# Designing a minibinder for a CinA C-terminal domain-containing protein

The target is a CinA C-terminal domain-containing protein from Mycobacteriales.

Target sequence: MSEAARRVVHGFSSAGVTIACAESLTAGLLSATVATVPGASAVLRGGVVVYATELKASLGGVPRDVLDADGAVAPTTARYLAAHIRETCGATLGVALTGVAGPEPQEGKPVGQVFIGIADGKQATAQLAGNVLFRHNYADKQATSDIIIGGHRETIRRLSVSAALSSCCDWLAEFDVDGKQRR

Starting binder sequence: GVTRRDLKKMILEILEEAGVDPSDVPALDELDDDDSDDPLLIEIPYPPAGSSSSGGAKRARLIKIPSASSDDDYTLEDAMEELRELRREVRAR

A model of the two together, with the target as the first chain:
Amino acid sequence: MSEAARRVVHGFSSAGVTIACAESLTAGLLSATVATVPGASAVLRGGVVVYATELKASLGGVPRDVLDADGAVAPTTARYLAAHIRETCGATLGVALTGVAGPEPQEGKPVGQVFIGIADGKQATAQLAGNVLFRHNYADKQATSDIIIGGHRETIRRLSVSAALSSCCDWLAEFDVDGKQRR
Amino acid sequence: GVTRRDLKKMILEILEEAGVDPSDVPALDELDDDDSDDPLLIEIPYPPAGSSSSGGAKRARLIKIPSASSDDDYTLEDAMEELRELRREVRAR
Repeated sequence: MSEAARRVVHGFSSAGVTIACAESLTAGLLSATVATVPGASAVLRGGVVVYATELKASLGGVPRDVLDADGAVAPTTARYLAAHIRETCGATLGVALTGVAGPEPQEGKPVGQVFIGIADGKQATAQLAGNVLFRHNYADKQATSDIIIGGHRETIRRLSVSAALSSCCDWLAEFDVDGKQRR
Repeated sequence: GVTRRDLKKMILEILEEAGVDPSDVPALDELDDDDSDDPLLIEIPYPPAGSSSSGGAKRARLIKIPSASSDDDYTLEDAMEELRELRREVRAR
């Protein structure tokens, strides 16, 4: 059982807020990981698996022209996926994962390039999962690079889930500060 | 078997071949402790293929160094294989 998932479920439940997930490379692993925690039904609203590129438009809500221009693995795509799943599921926070688990590159993007989208109704943002992992492991140092996750296909998928859960925790920490939500 | 010190030696060789200063790699010295149960994520910077300048986007490979007590199937030998693959990529430039 993931410690990050426990923190999300307990923290979101205590704050009375919820998540919904749009997943490509992780194919439900993010949602499944949250669901291992008792009490997850108060936090996890639902989600979609948008594994095929065209489903990111038809099911995931990414505008066709954005998908044509930027592809499935892009920060813009991740932002639209997160915003759409939030609205569709009636969640407080939408969370999206899209990236390349390997072993082959996709759209000219290297294996281990993974974007996390989050959306809360005020804004939608995207980050590289590698950069989120770096920030959570090296708080006293700034990443100066776009960080690609190394390892096997399953390692990339699992680290992507960890990074997404860490992003949820980061969002929650700003939600609670002084009773005000930051960005 | 493969140790954390073995991984550090490989990383140092990769950094030398890539022209990267080891002081730019956080937590490298934590690999000196073969007895640690704490997993690590090591960022290894390297130039992208076909780039010889700092003008392009910089990249790094994040390598998981598993703990000795981990219950997943990703091992220190798997981390070494990932480093060997990265070394091959660096050498192909």

All structures and binding effects here are model predictions, so experiments might show something different.

## The binder's second strand and the loop near target Tyr138

Round 1. How does the starting binder fare with lysine in place of Arg61 and proline in place of Leu62?

Result: The modelled interface deteriorates sharply, and no reliable pose emerges. In the starting binder's second strand, Arg61 rests against target Gly150, while Leu62 contacts target Leu133 and Ile147 and forms backbone hydrogen bonds with Ile148 and Gly150. Proline lacks an amide hydrogen and probably disrupts this pairing, though neither mutation is tested alone.

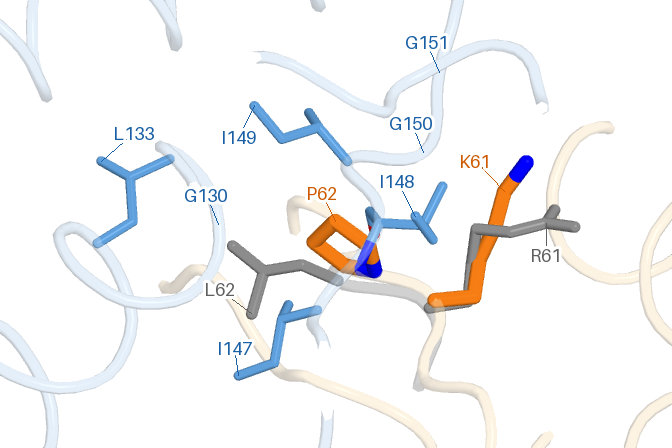
Proline in place of Leu62 and lysine in place of Arg61, overlaid on the earlier pose, with old side chains gray, new ones orange and target residues, including Leu133 and Ile147 to Gly151, blue. Throughout, dashed lines are the polar contacts of just the one model drawn; the text follows the consensus of the predictions, so the two can differ.

Round 2. What does leucine in place of Ala27 do in a binder loop?

Result: The modelled interaction is essentially unchanged, so the starting design remains the current lead. Both side chains lie against target Tyr138, and the extra bulk brings no evident benefit. Elsewhere, binder Glu43 loses contact with target Ile147.

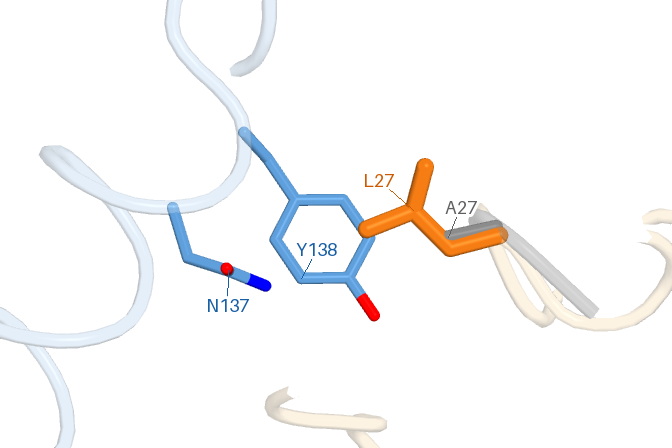
Leucine in place of Ala27, beside target Asn137 and Tyr138.

Round 3. What if the binder has glutamine in place of Ser23, leucine in place of Ile42 and tryptophan in place of Asp72?

Result: The modelled interaction gets weaker, and the binder's placement becomes uncertain. The original residues only graze target Lys141, Tyr138 and Arg158, respectively, so their contacts do not explain the loss.

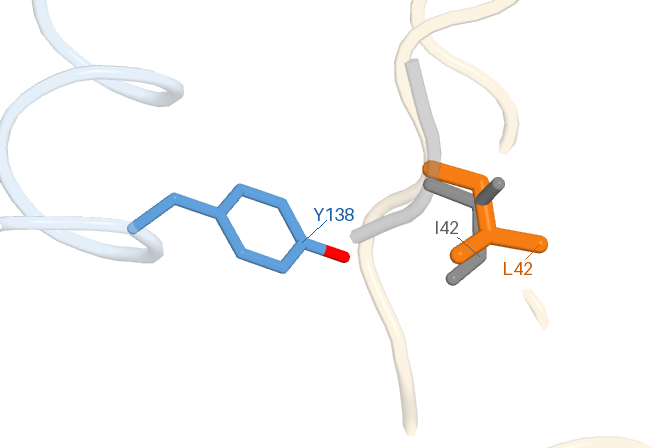
Leucine in place of Ile42, near target Tyr138.

Round 4. How does the binder respond to alanine in place of Pro26, isoleucine in place of Ala27 and methionine in place of Ala60?

Result: The modelled interface deteriorates, leaving no dependable pose. Binder Pro26 normally nestles against target Phe134, Tyr138 and Lys141, Ala27 meets Tyr138, and Ala60 pairs with the backbone of target Asp146 and Ile148. Losing the proline ring or crowding the paired strand could be responsible.

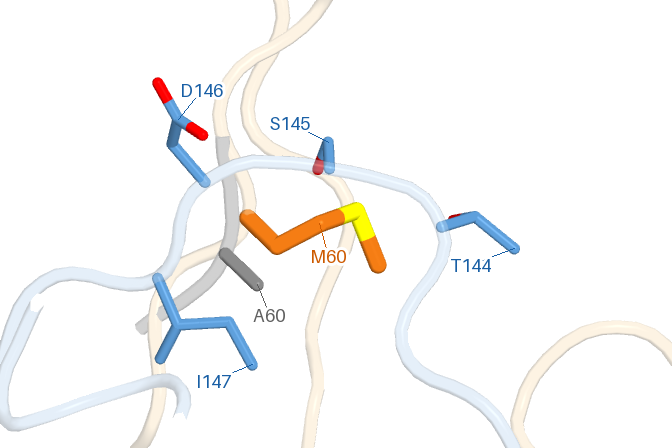
Methionine in place of Ala60, alongside target Thr144 to Ile147.

Round 5. What follows from histidine in place of Lys58 in the binder's second strand?

Result: This mutation alone makes the modelled interaction weaker. Lys58 lies against target Ser145 and shares backbone hydrogen bonding with Asp146. A short, rigid ring may fit here less well than flexible lysine, but the new pose is too uncertain to confirm that.

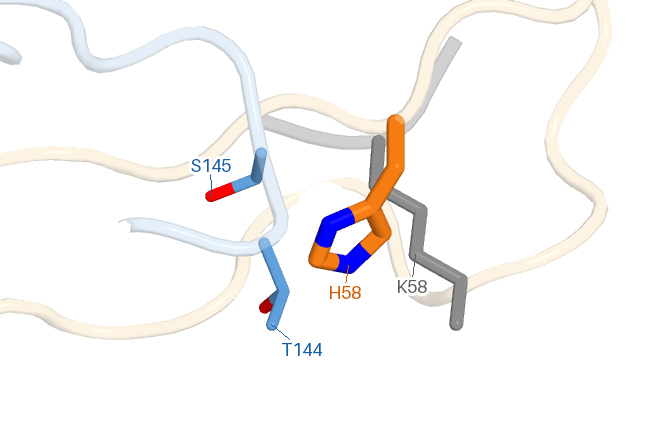
Histidine in place of Lys58, near target Thr144 and Ser145.

Round 6. What happens with threonine in place of Ser23 in the binder?

Result: The modelled interface holds about level, and the mutation is not kept. Serine brushes target Lys141 and threonine makes no lasting contact, suggesting that this loop contact matters little.

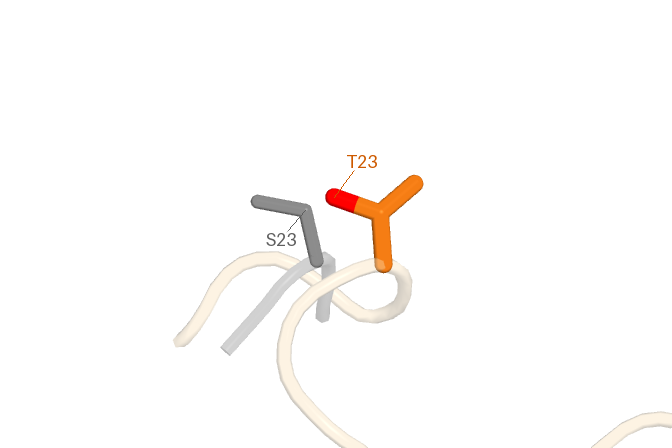
Threonine in place of Ser23, with no target residue near enough to draw.

## The flanking strand, helix and loops

Round 7. How does the binder fare with glutamine in place of Glu43, threonine in place of Ala57 and lysine in place of Glu82?

Result: The modelled interaction gets much weaker, with no trustworthy pose. In the current lead, first-strand Glu43 contacts target Phe134 and Ile147, and Ala57 skims target Asp146. Glu82, in the third helix, meets target Gly150 and hydrogen-bonds to the Gly151 backbone. Lysine's side chain cannot accept such a bond, one plausible cause among these mutations.

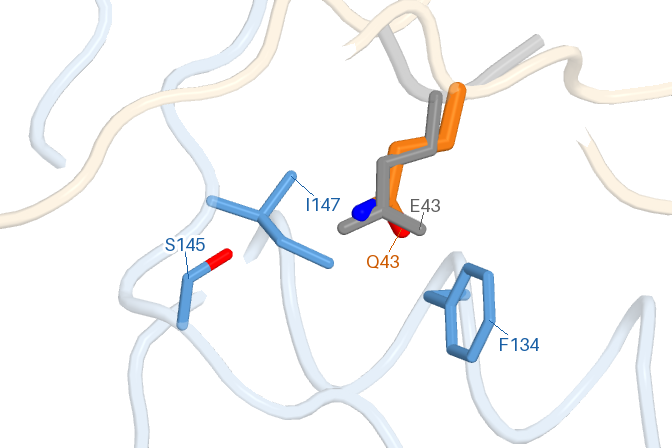
Glutamine in place of Glu43, with target Phe134, Ser145 and Ile147.

Round 8. What about a binder with valine in place of Pro26, tyrosine in place of Lys58 and glutamate in place of Asp72?

Result: The modelled interface deteriorates, and the new contacts cannot be read reliably. Asp72 only brushes target Arg158, so likelier causes are removing the proline beside target Phe134 and Tyr138 or again putting a ring beside target Ser145.

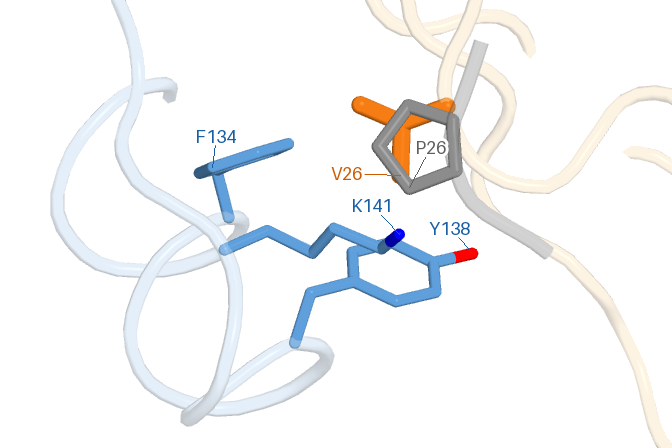
Valine in place of Pro26, with target Phe134, Tyr138 and Lys141.

Round 9. What does asparagine in place of Asp78 do in the binder's third helix?

Result: The modelled interaction gets weaker, and the pose becomes doubtful. Asp78 sits against target His152. Asparagine is similar in size but neutral, which suggests that the negative charge matters here.

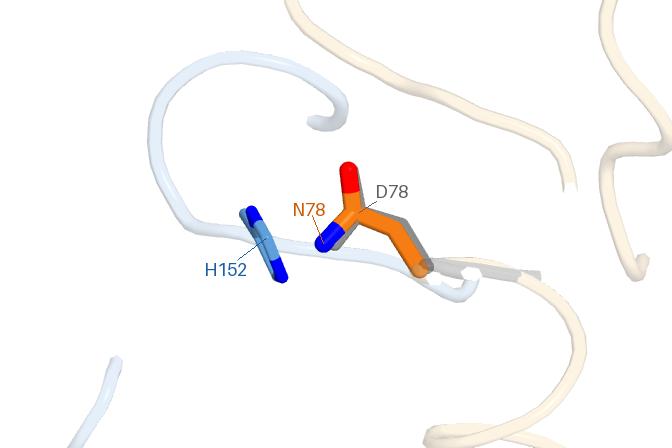
Asparagine in place of Asp78, overlaid on the earlier pose beside target His152.

Round 10. What comes of glutamate in place of Asp24 and glycine in place of Ala27, both binder loop positions?

Result: The modelled interface improves, and this variant becomes the current lead. Position 24 has no steady target contact before or after, while glycine touches target Tyr138 less than alanine did. These contacts do not explain the gain, and neither mutation can be credited alone.

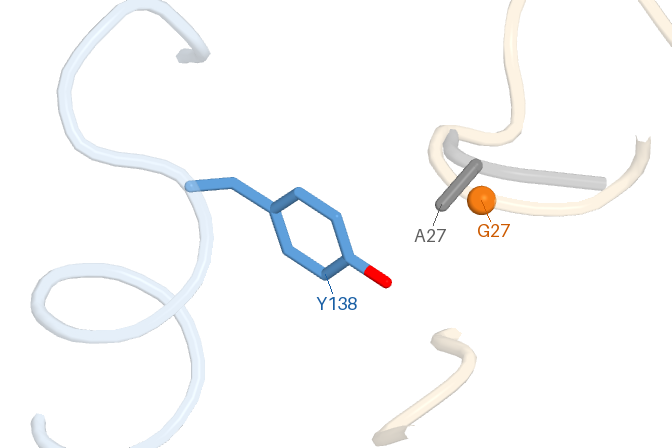
Glycine in place of Ala27, near target Tyr138.

## Strand positions facing the target's helices

Round 11. What is the effect of proline in place of Lys64 in the binder's second strand?

Result: The modelled interaction gets stronger, and Pro64 joins the current lead. Lysine scarcely reaches target Thr155 and Leu159, whereas proline settles against both, plus Gly150 and Gly151. Its compact ring probably suits the close approach that glycines allow. Unlike Leu62, the replaced residue has no backbone pairing with the target to lose.

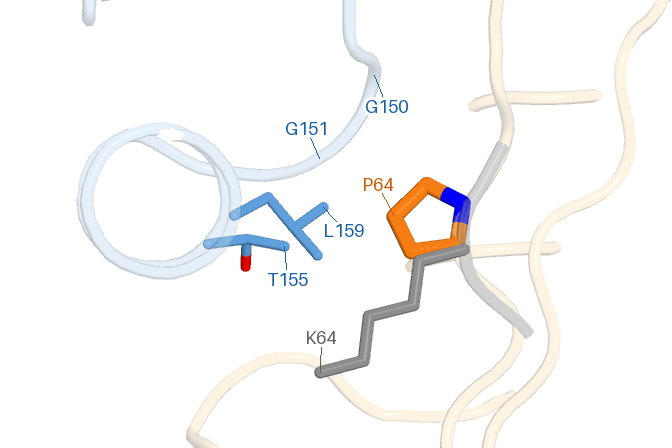
Proline in place of Lys64, with target Gly150, Gly151, Thr155 and Leu159.

Round 12. How does the binder respond to serine in place of Ile42, tyrosine in place of Glu43 and proline in place of Ala57?

Result: The modelled interface improves, and all three mutations carry forward. Position 42 still grazes target Tyr138, and position 57 loses its faint contact with target Asp146. Tyr43 meets target Phe134 and Ile147, as glutamate did. An aromatic ring plausibly suits these hydrophobic partners better, although its contribution is not isolated.

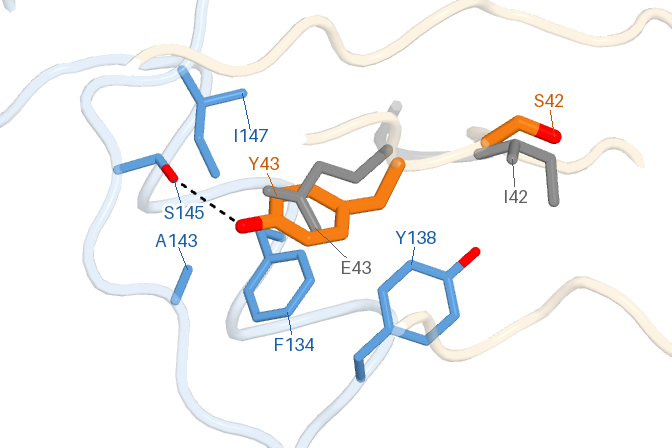
Tyrosine in place of Glu43 and serine in place of Ile42, near target Phe134, Tyr138 and Ile147.

## Around target Gly151, His152 and Tyr138

Round 13. What if the binder carries isoleucine in place of Leu41 and serine in place of Tyr74?

Result: The modelled interface deteriorates greatly. First-strand position 41 keeps its backbone hydrogen bond to target Tyr138 but trades hydrophobic Leu133 and Leu159 for polar Asn137. Loop position 74 exchanges packing against target Gly151 and His152 for a hydrogen bond to Thr155. Binder Pro64 also loses target Gly150 and Gly151, while Asp78 gains a hydrogen bond to target His152. The new bonds apparently cannot offset the lost packing.

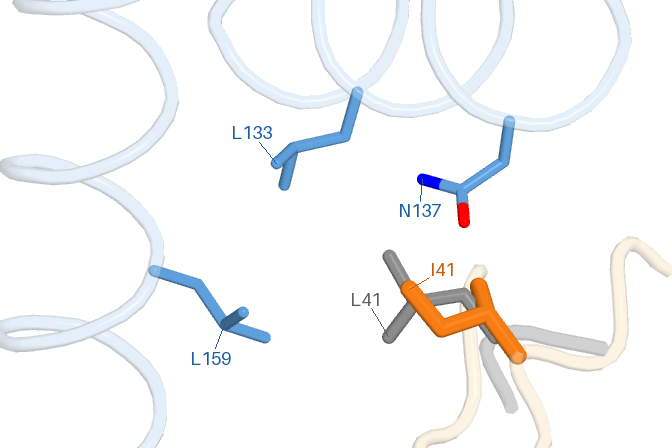
Isoleucine in place of Leu41, with target Leu133, Asn137 and Leu159.

Round 14. What follows when the binder has isoleucine in place of Pro26 and arginine in place of Asp78?

Result: The modelled interaction becomes far weaker. Ile26 retains proline's target partners, but Arg78 hardly reaches target His152, and binder Arg61 shifts from target Ile148 to Gly150. Charge reversal is a likely contributor, consistent with round 9, though losing proline's rigidity may also matter.

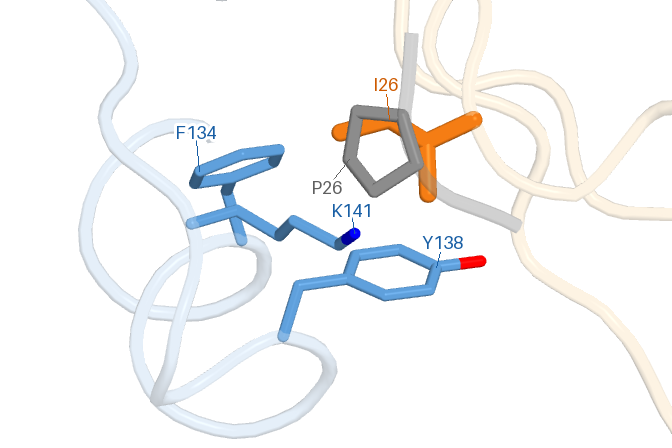
Isoleucine in place of Pro26, with target Phe134, Tyr138 and Lys141.

Round 15. How does the binder fare with alanine in place of Gly27, lysine in place of Leu40 and aspartate in place of Glu82?

Result: The modelled interface deteriorates. Position 27 still brushes target Tyr138, while position 40 loses its light touch there. Asp82 keeps the hydrogen bond to target Gly151 but no longer rests against Gly150 and Gly151, so the shorter side chain may account for some of the loss.

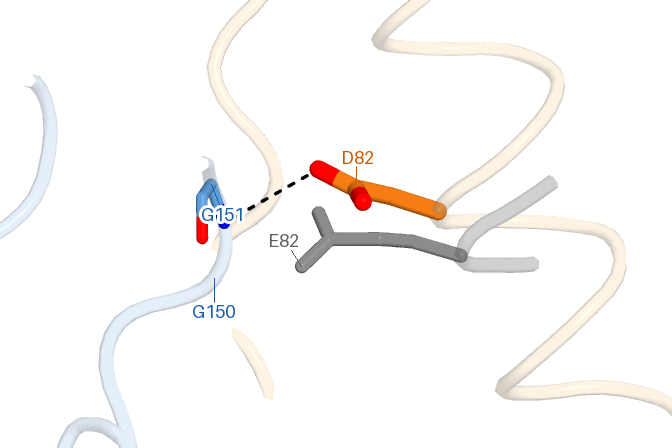
Aspartate in place of Glu82, beside target Gly150 and Gly151.

## The whole interface

The best design comes from round 12 and includes the mutations of rounds 10 and 11. Its modelled interaction is far stronger than the starting binder's, and its interface is predicted with confidence.

Final binder sequence: GVTRRDLKKMILEILEEAGVDPSEVPGLDELDDDDSDDPLLSYIPYPPAGSSSSGGPKRARLIPIPSASSDDDYTLEDAMEELRELRREVRAR

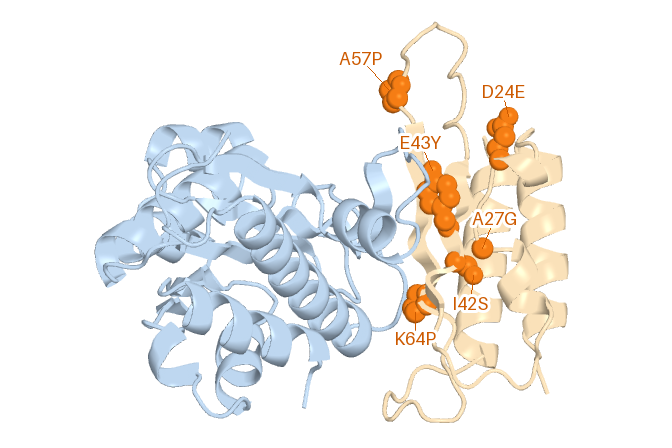
The final complex, with the target pale blue, the binder pale orange and side chains that differ from the start as orange spheres.

The predictions favor a binder strand whose Lys58, Ala60 and Leu62 pair with the backbone of target Asp146, Ile148 and Gly150. Around it they favor nonpolar or aromatic packing: Pro26 against target Phe134 and Tyr138, Leu41 against target Leu133 and Leu159, Tyr43 against target Phe134 and Ile147, and compact Pro64 against target Gly150, Gly151 and Thr155. At the target's Gly150 to His152 loop, they prefer a binder with aromatic Tyr74, acidic Asp78 and the long hydrogen-bond acceptor Glu82.

Single mutations argue against histidine at binder position 58 and neutral asparagine at 78. Less certainly, since the mutations come in groups, the predictions disfavor proline at 62, positive charge at 78 or 82, replacing Pro26, and giving up packing at 41, 74 or 82.